How does a small helical protein grip a surface where aromatic rings lie among charged side chains and loops? Rings offer packing, but every polar group that gets buried gives up water and needs a new partner. A DUF3577 domain-containing protein from Pseudomonadota poses this problem to a 78-residue minibinder.

Target: MSTATNETAVSTTATTPAAAEKQPKTHLDLHTTGIGYLNRVREVKVKKGSFWACSIAALHGDINDPETTYFDCKIEGAEALERVQFLLSAVEQNKKVTVSFKIGDIYAETFQYKSGDKAGQTGVSIKGRLLQIRSAKIDGMPVDFAEQNRFAA

Starting binder: GKKKKKKKDFEEFVEQNPGAFAAMQPAFYAAKKAKKKGGKKASKKVEKAFKKAFKQFGMSKSQQKYAKDYFKEQLASS

Predicted complex (target, then binder):
């Protein structure tokens, strides 16, 4: 059993009134938040079903000439998925979809370029889990997710 | 056909590196603005931005042509 044993090592034995054993922590959080462009929204088929994925071009640095860091995300939050699916048409029409996001558990994954001028070279992809879309704009116009929630089913 | 093969090649490239598609977005947004207003300055800025993205990600000439045609079609439908 490897469930959160790293965390329980610091726990106390002071459970005098109840003598109840506390449940160990089962997970730790690593979150990345920011503002970026949503693109490449797609359903990815696997052997036993599918999952939804997207890319986020996260903006940072000078507001007049921002730098961009790219994330390739699996969409994991249920509300996040609903919001991304609401934005899907705008993304497919190549409208400018700007999101305030929360991504969990980012990690680097290497790959070899299969084609292009870099073929045979090693590339790096930053991957993560899209947990939340906090707000969005389509071509500068704010999106009202509260209206979407009224029609959720 | 050759169109299917070029589409598949481009999509596989972008799937490996989603940043390649995203790096072309500023050029596409500029092209949308230029279509609305028109002008040599806007067109030159769009061309520069595409060239920068193509060089940054090492896209082949076939991949570059497919990308330009794709975004041209997107402009026509917008």

Every verdict on binding here, like every structure, is computed rather than measured. Substitutions are always in the binder, and target residues are identified as such.

## Mutant 1: Q56E

What does Q56E do by turning an amide in helix 3 into an acid?

Prediction: The substitution is neutral, and the start remains the running best. Residue 56 hydrogen-bonds to target K118 through its backbone, which glutamate supplies just as well.

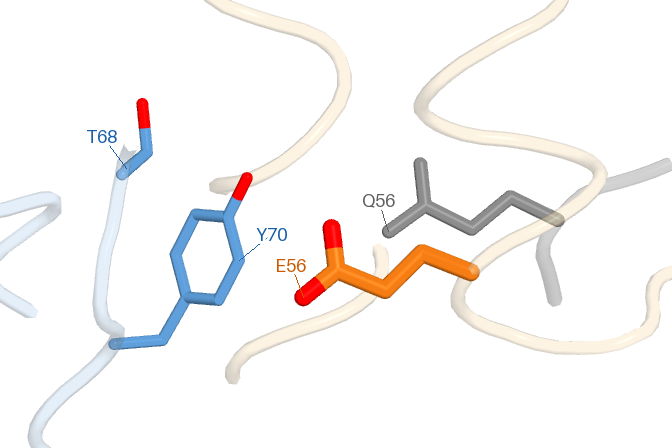
Q56E near target T68 and Y70, with the old side chain gray, the new one orange and target residues blue. Throughout, dashed lines are the polar contacts of just the one model drawn; some don't hold up in repeat predictions, and the text doesn't count them.

## Mutant 2: V14L and Y29Q

What if V14L enlarges a helix 1 side chain while Y29Q removes a ring from helix 2?

Prediction: The mutant ranks lower and is dropped. Binder V14 only grazes target R40, whereas Y29 rests against target K96. Losing the ring may matter more, but the mutant cannot be placed reliably and the effects are not separated.

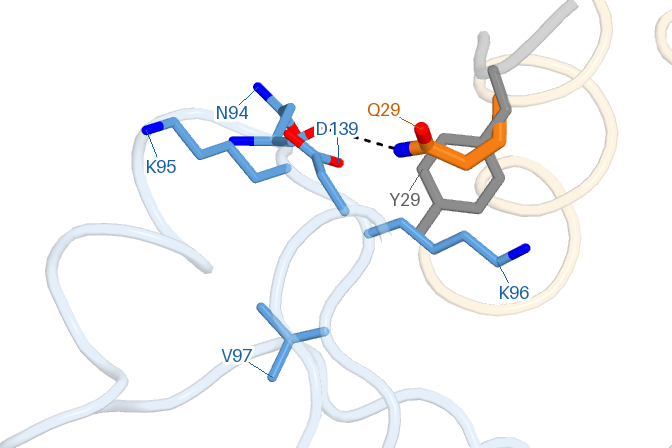
Y29Q near target N94, K95 and K96.

## Mutant 3: G58Q and F71N

How does the binder respond to G58Q in a loop and F71N in helix 4?

Prediction: It ranks far lower, with no dependable binding geometry, and both are discarded. Binder G58 shares a backbone hydrogen bond with target D117, perhaps using a conformation that favors glycine. Binder F71 has no lasting target contact but might support the fold.

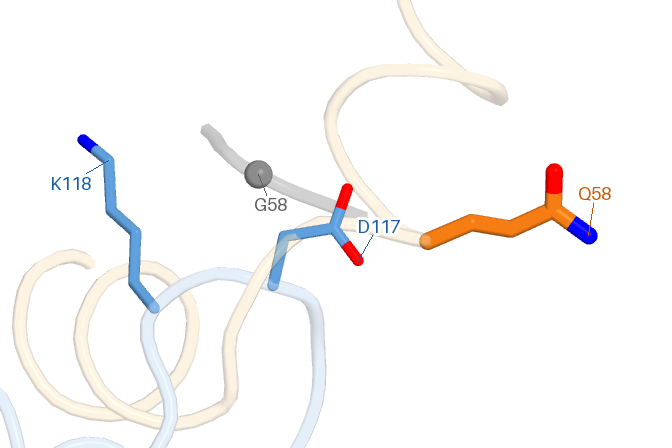
G58Q laid onto the earlier pose, with target D117 and K118.

## Mutant 4: F13T and Q16V

What follows when F13T and Q16V put short, branched side chains in helix 1?

Prediction: This is a poorer predicted binder, so it is set aside. Binder F13 lies against target S115, while Q16 touches target F111, Y113 and K114 and hydrogen-bonds to the backbone of target Q112 and K114. Valine's side chain cannot make those bonds, a plausible cost, though the mutant's placement is uncertain.

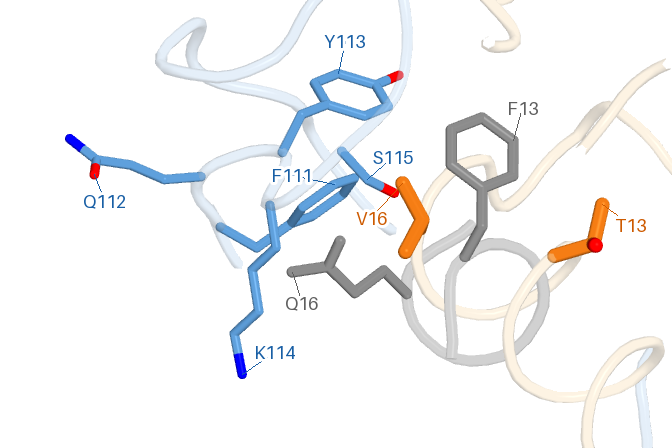
F13T and Q16V laid onto the earlier pose, with target F111 through S115.

## Mutant 5: A34I and K68R

Does extra bulk from A34I in helix 2 and K68R in helix 4 matter?

Prediction: The pair is neutral and is not kept. Neither position steadily touches the target, before or after.

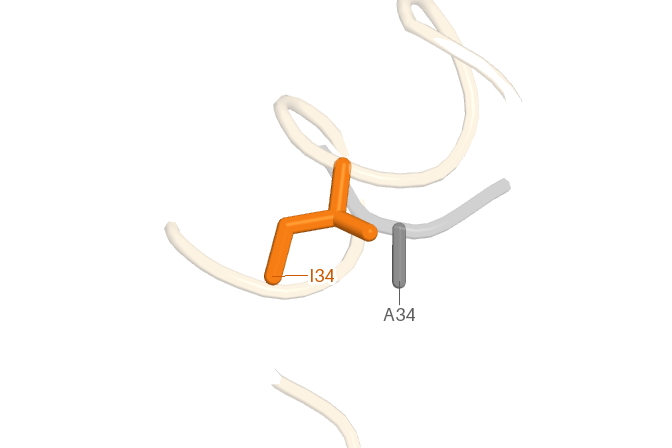
A34I, with no target residue close enough to draw.

## Mutant 6: F57Y

What does one hydroxyl, added to helix 3 by F57Y, do?

Prediction: It is expected to strengthen binding, and this becomes the running best. The ring leaves target Y70 and merely brushes target K118. Binder P18 trades target D72 for target Y70 and F111, and the backbone of binder A23 bonds to target T68. The benefit may therefore be indirect.

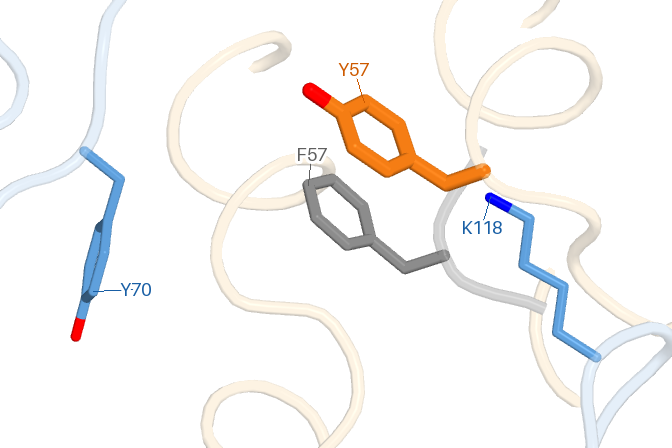
F57Y with target Y70 and K118.

## Mutant 7: Y29W and Q56K

What about a larger ring from Y29W, together with a positive charge from Q56K?

Prediction: The mutant is a better predicted binder, and both carry forward. Tryptophan retains tyrosine's packing against target Y37 and K96, adds target K95, and hydrogen-bonds to the backbone of target N94 as the binder shifts. Binder K56 keeps the backbone bond to target K118. The broad indole and its NH donor look responsible, although this pair cannot establish that.

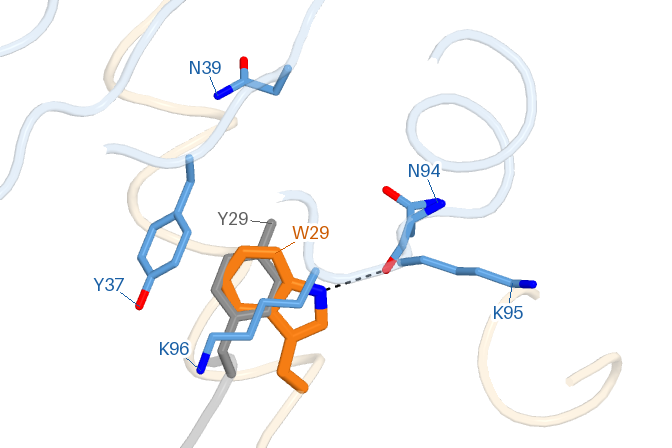
Y29W with target Y37, N94, K95 and K96.

## Mutant 8: Q25N

What happens when Q25N shortens a helix 2 amide by one carbon?

Prediction: Binding is expected to weaken, so glutamine stays. Both side chains only skim target N39 and N94, and the contacts do not explain the loss.

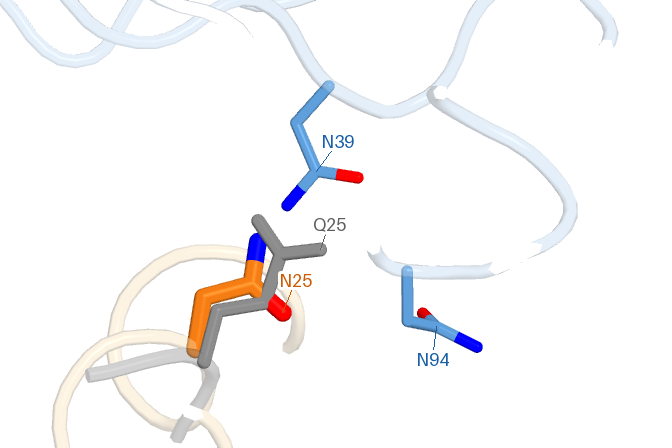
Q25N with target N39 and N94.

## Mutant 9: P18R and Y70L

How do P18R in helix 2 and Y70L in helix 4 fare together?

Prediction: They are strongly deleterious and are dropped. Proline sits against target D72 in the running best. Arginine reaches target Y70 and F111 but brings its positive charge near target R40 and K127. Leucine, meanwhile, loses the hydrogen bond from binder Y70 to target N94. Repulsion and lost bonding could both contribute.

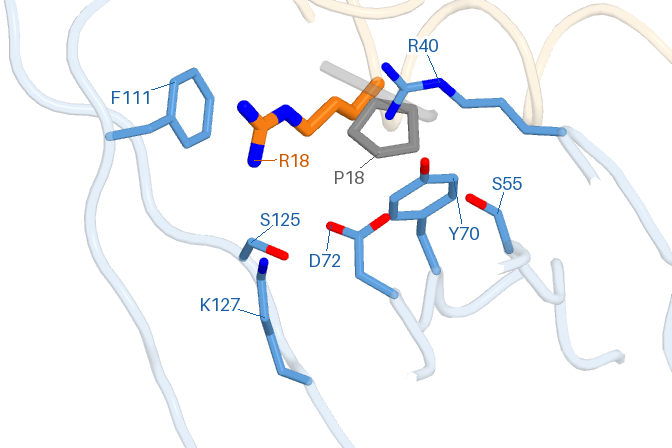
P18R among target R40, Y70, D72, F111 and K127.

## Mutant 10: A22S and M24L

Where do A22S and M24L, both in helix 2, leave the design?

Prediction: It ranks about the same, and the running best stands. Serine keeps alanine's contact with target Y70 and adds a hydrogen bond to target N39, perhaps only repaying the cost of shedding water. Binder residue 24 makes no steady contact either way.

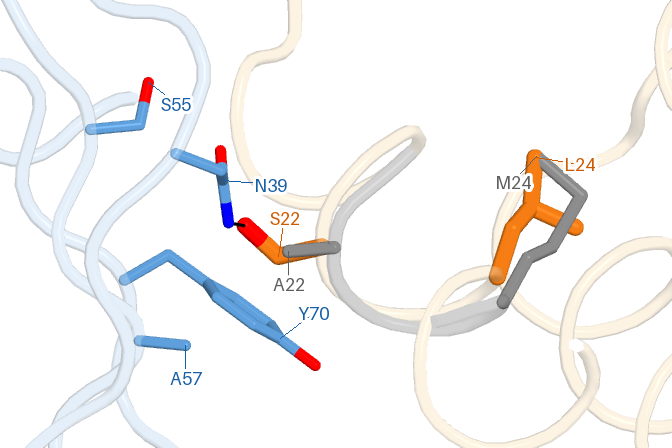
A22S and M24L with target N39, S55, A57 and Y70.

## Mutant 11: W29Y and V46I

What if W29Y restores tyrosine while V46I enlarges a helix 3 residue?

Prediction: The mutant is a much poorer predicted binder and is discarded. Tyrosine still meets target Y37 and K96 but loses target K95 and the bond to the target N94 backbone. Binder residue 46 has no steady target contact, so suspicion falls on the ring.

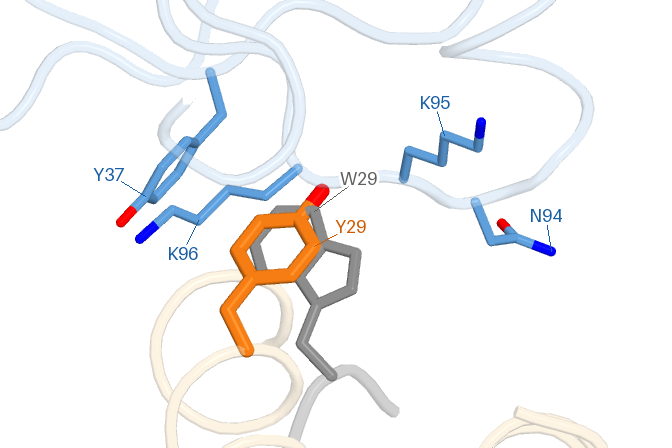
W29Y with target Y37, N94, K95 and K96.

## Mutant 12: D9T and Q16E

In helix 1, D9T removes an acid and Q16E adds one. What is the balance?

Prediction: The pair is expected to diminish binding and is not kept. Binder residue 16 loses its packing against target F111 and its bonds to the backbone of target Q112 and K114. That seems costlier than losing binder D9's faint touch on target S115.

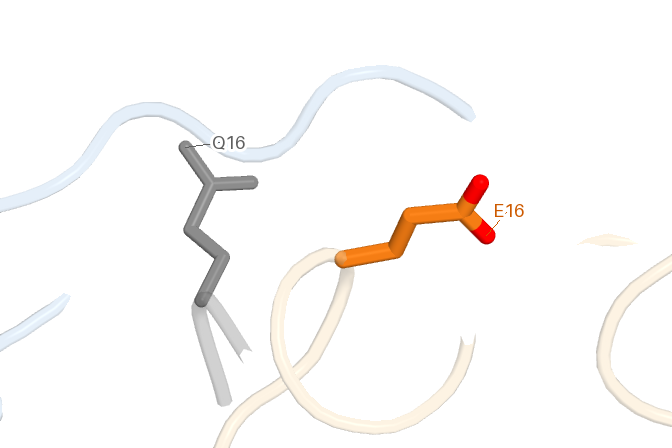
Q16E, with the old binder laid onto the new pose and no target residue close enough to draw.

## Mutant 13: Q16H and W29E

What results when Q16H introduces a ring and W29E replaces one with an acid?

Prediction: The mutant ranks far lower and is dropped. It has no reliable pose, but glutamate cannot reproduce tryptophan's broad packing, and histidine may miss glutamine's partners on the target backbone.

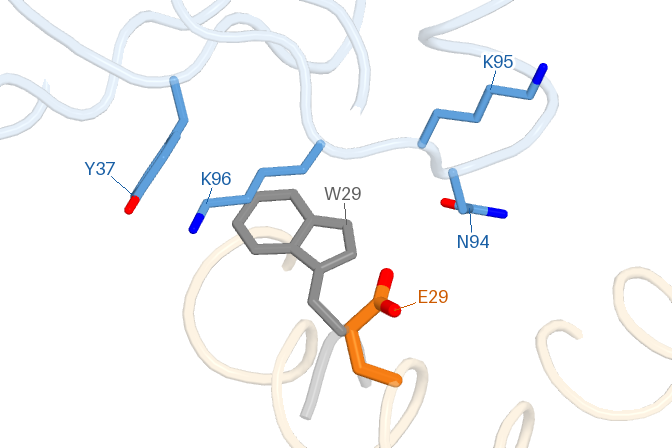
W29E with target Y37, N94, K95 and K96.

## Mutant 14: Q16E

What does Q16E do alone?

Prediction: It is deleterious, so glutamine stays. Glutamate lies against target K114 and forms a salt bridge with it, but gives up target F111 and the backbone hydrogen bonds. An amide can donate hydrogen bonds where a carboxylate cannot, which probably outweighs the charge pairing.

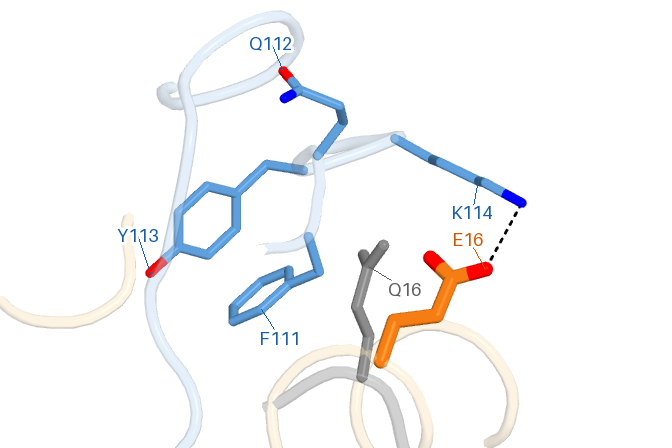
Q16E with target F111, Q112, Y113 and K114.

## Mutant 15: A22S and P26V

What happens when A22S is paired with P26V, one turn along helix 2?

Prediction: The pair is expected to boost binding greatly and joins the running best. Binder residue 22 still rests on target Y70, and residue 26 still lacks steady contact. Binder V14, P18 and F21 gain packing against target R40, Y70 and N39, respectively, while binder E15 loses its salt bridges to target R40 and R42. Replacing proline restores a backbone NH and may let the helix settle differently. Mutant 10's neutral result points toward P26V, but it is not tested alone.

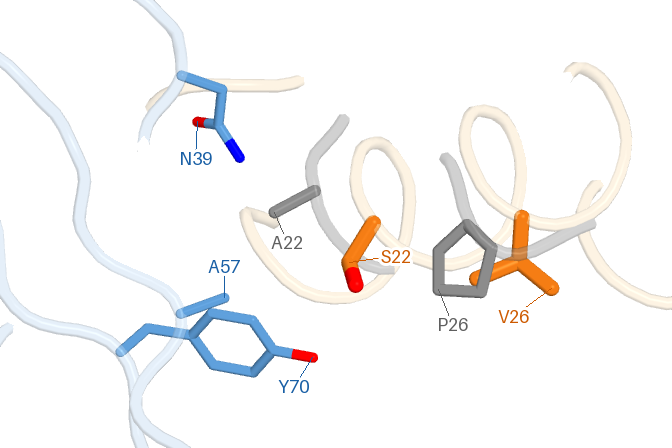
A22S and P26V with target N39, A57 and Y70.

## Mutant 16: W29Y

How does W29Y fare by itself in this background?

Prediction: Binding is expected to weaken sharply, so tryptophan stays. The binder shifts, and tyrosine finds a hydrogen bond to target N39, yet again loses target K95 and the target N94 backbone. This time the loss belongs to one substitution.

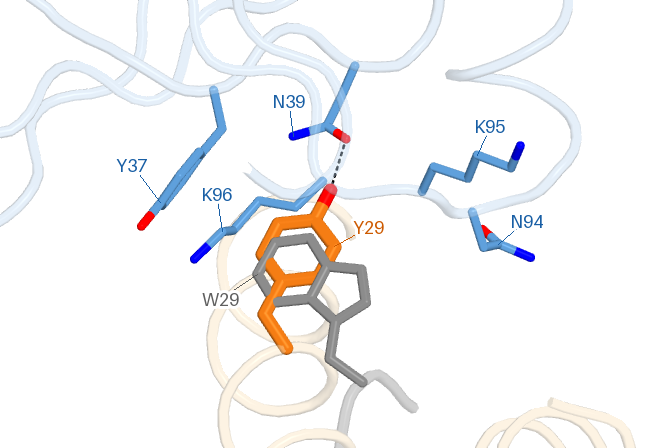
W29Y with target Y37, N39, N94, K95 and K96.

## Mutant 17: A34I

Does A34I matter on its own?

Prediction: It is neutral, leaving the running best unchanged. Neither alanine nor isoleucine holds a target contact here.

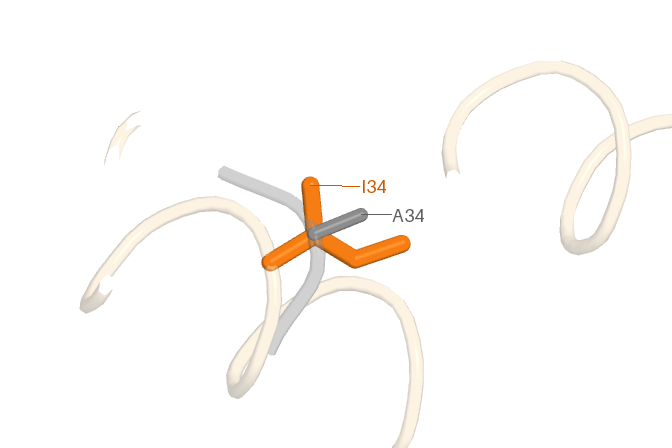
A34I, with no target residue near enough to show.

## What the target favors

The overall best carries A22S, P26V, Y29W, Q56K and F57Y. It is a far better predicted binder than the start, with a confidently modelled interface.

Final binder: GKKKKKKKDFEEFVEQNPGAFSAMQVAFWAAKKAKKKGGKKASKKVEKAFKKAFKKYGMSKSQQKYAKDYFKEQLASS

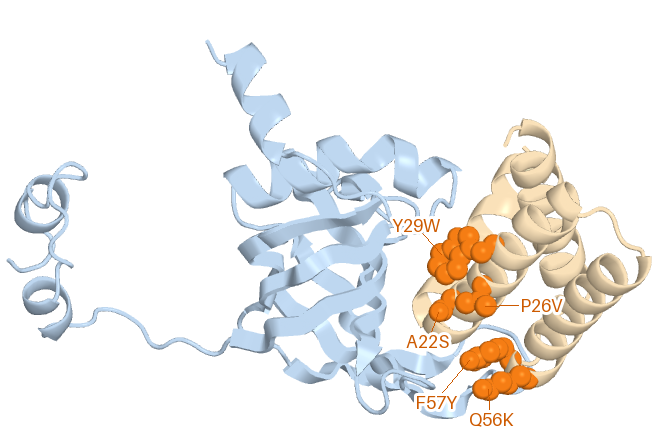
The final complex, with the target pale blue, the binder pale orange and side chains that differ from the start as orange spheres.

The predictions most clearly favor two binder anchors. Tryptophan at 29 spreads across target Y37, K95 and K96 and bonds to the target N94 backbone. Glutamine at 16 lies against target F111 and Y113 and bonds to the backbone of target Q112 and K114.

Around them, binder Q25, Y70 and Q74 offer hydrogen bonds to target N94, compact binder P18 and S22 fit against target Y70, and binder G58 pairs with the target D117 backbone. The predictions also prefer tyrosine at binder position 57, and serine at 22 together with valine at 26, possibly for how they seat the binder.

They disfavor a smaller ring at 29, an acid at 16 and a shorter amide at 25. Paired substitutions also caution against replacing binder G58 or placing positive charge near target R40 and K127. Above all, the predictions favor side chains that both pack against this target and hydrogen-bond to its backbone.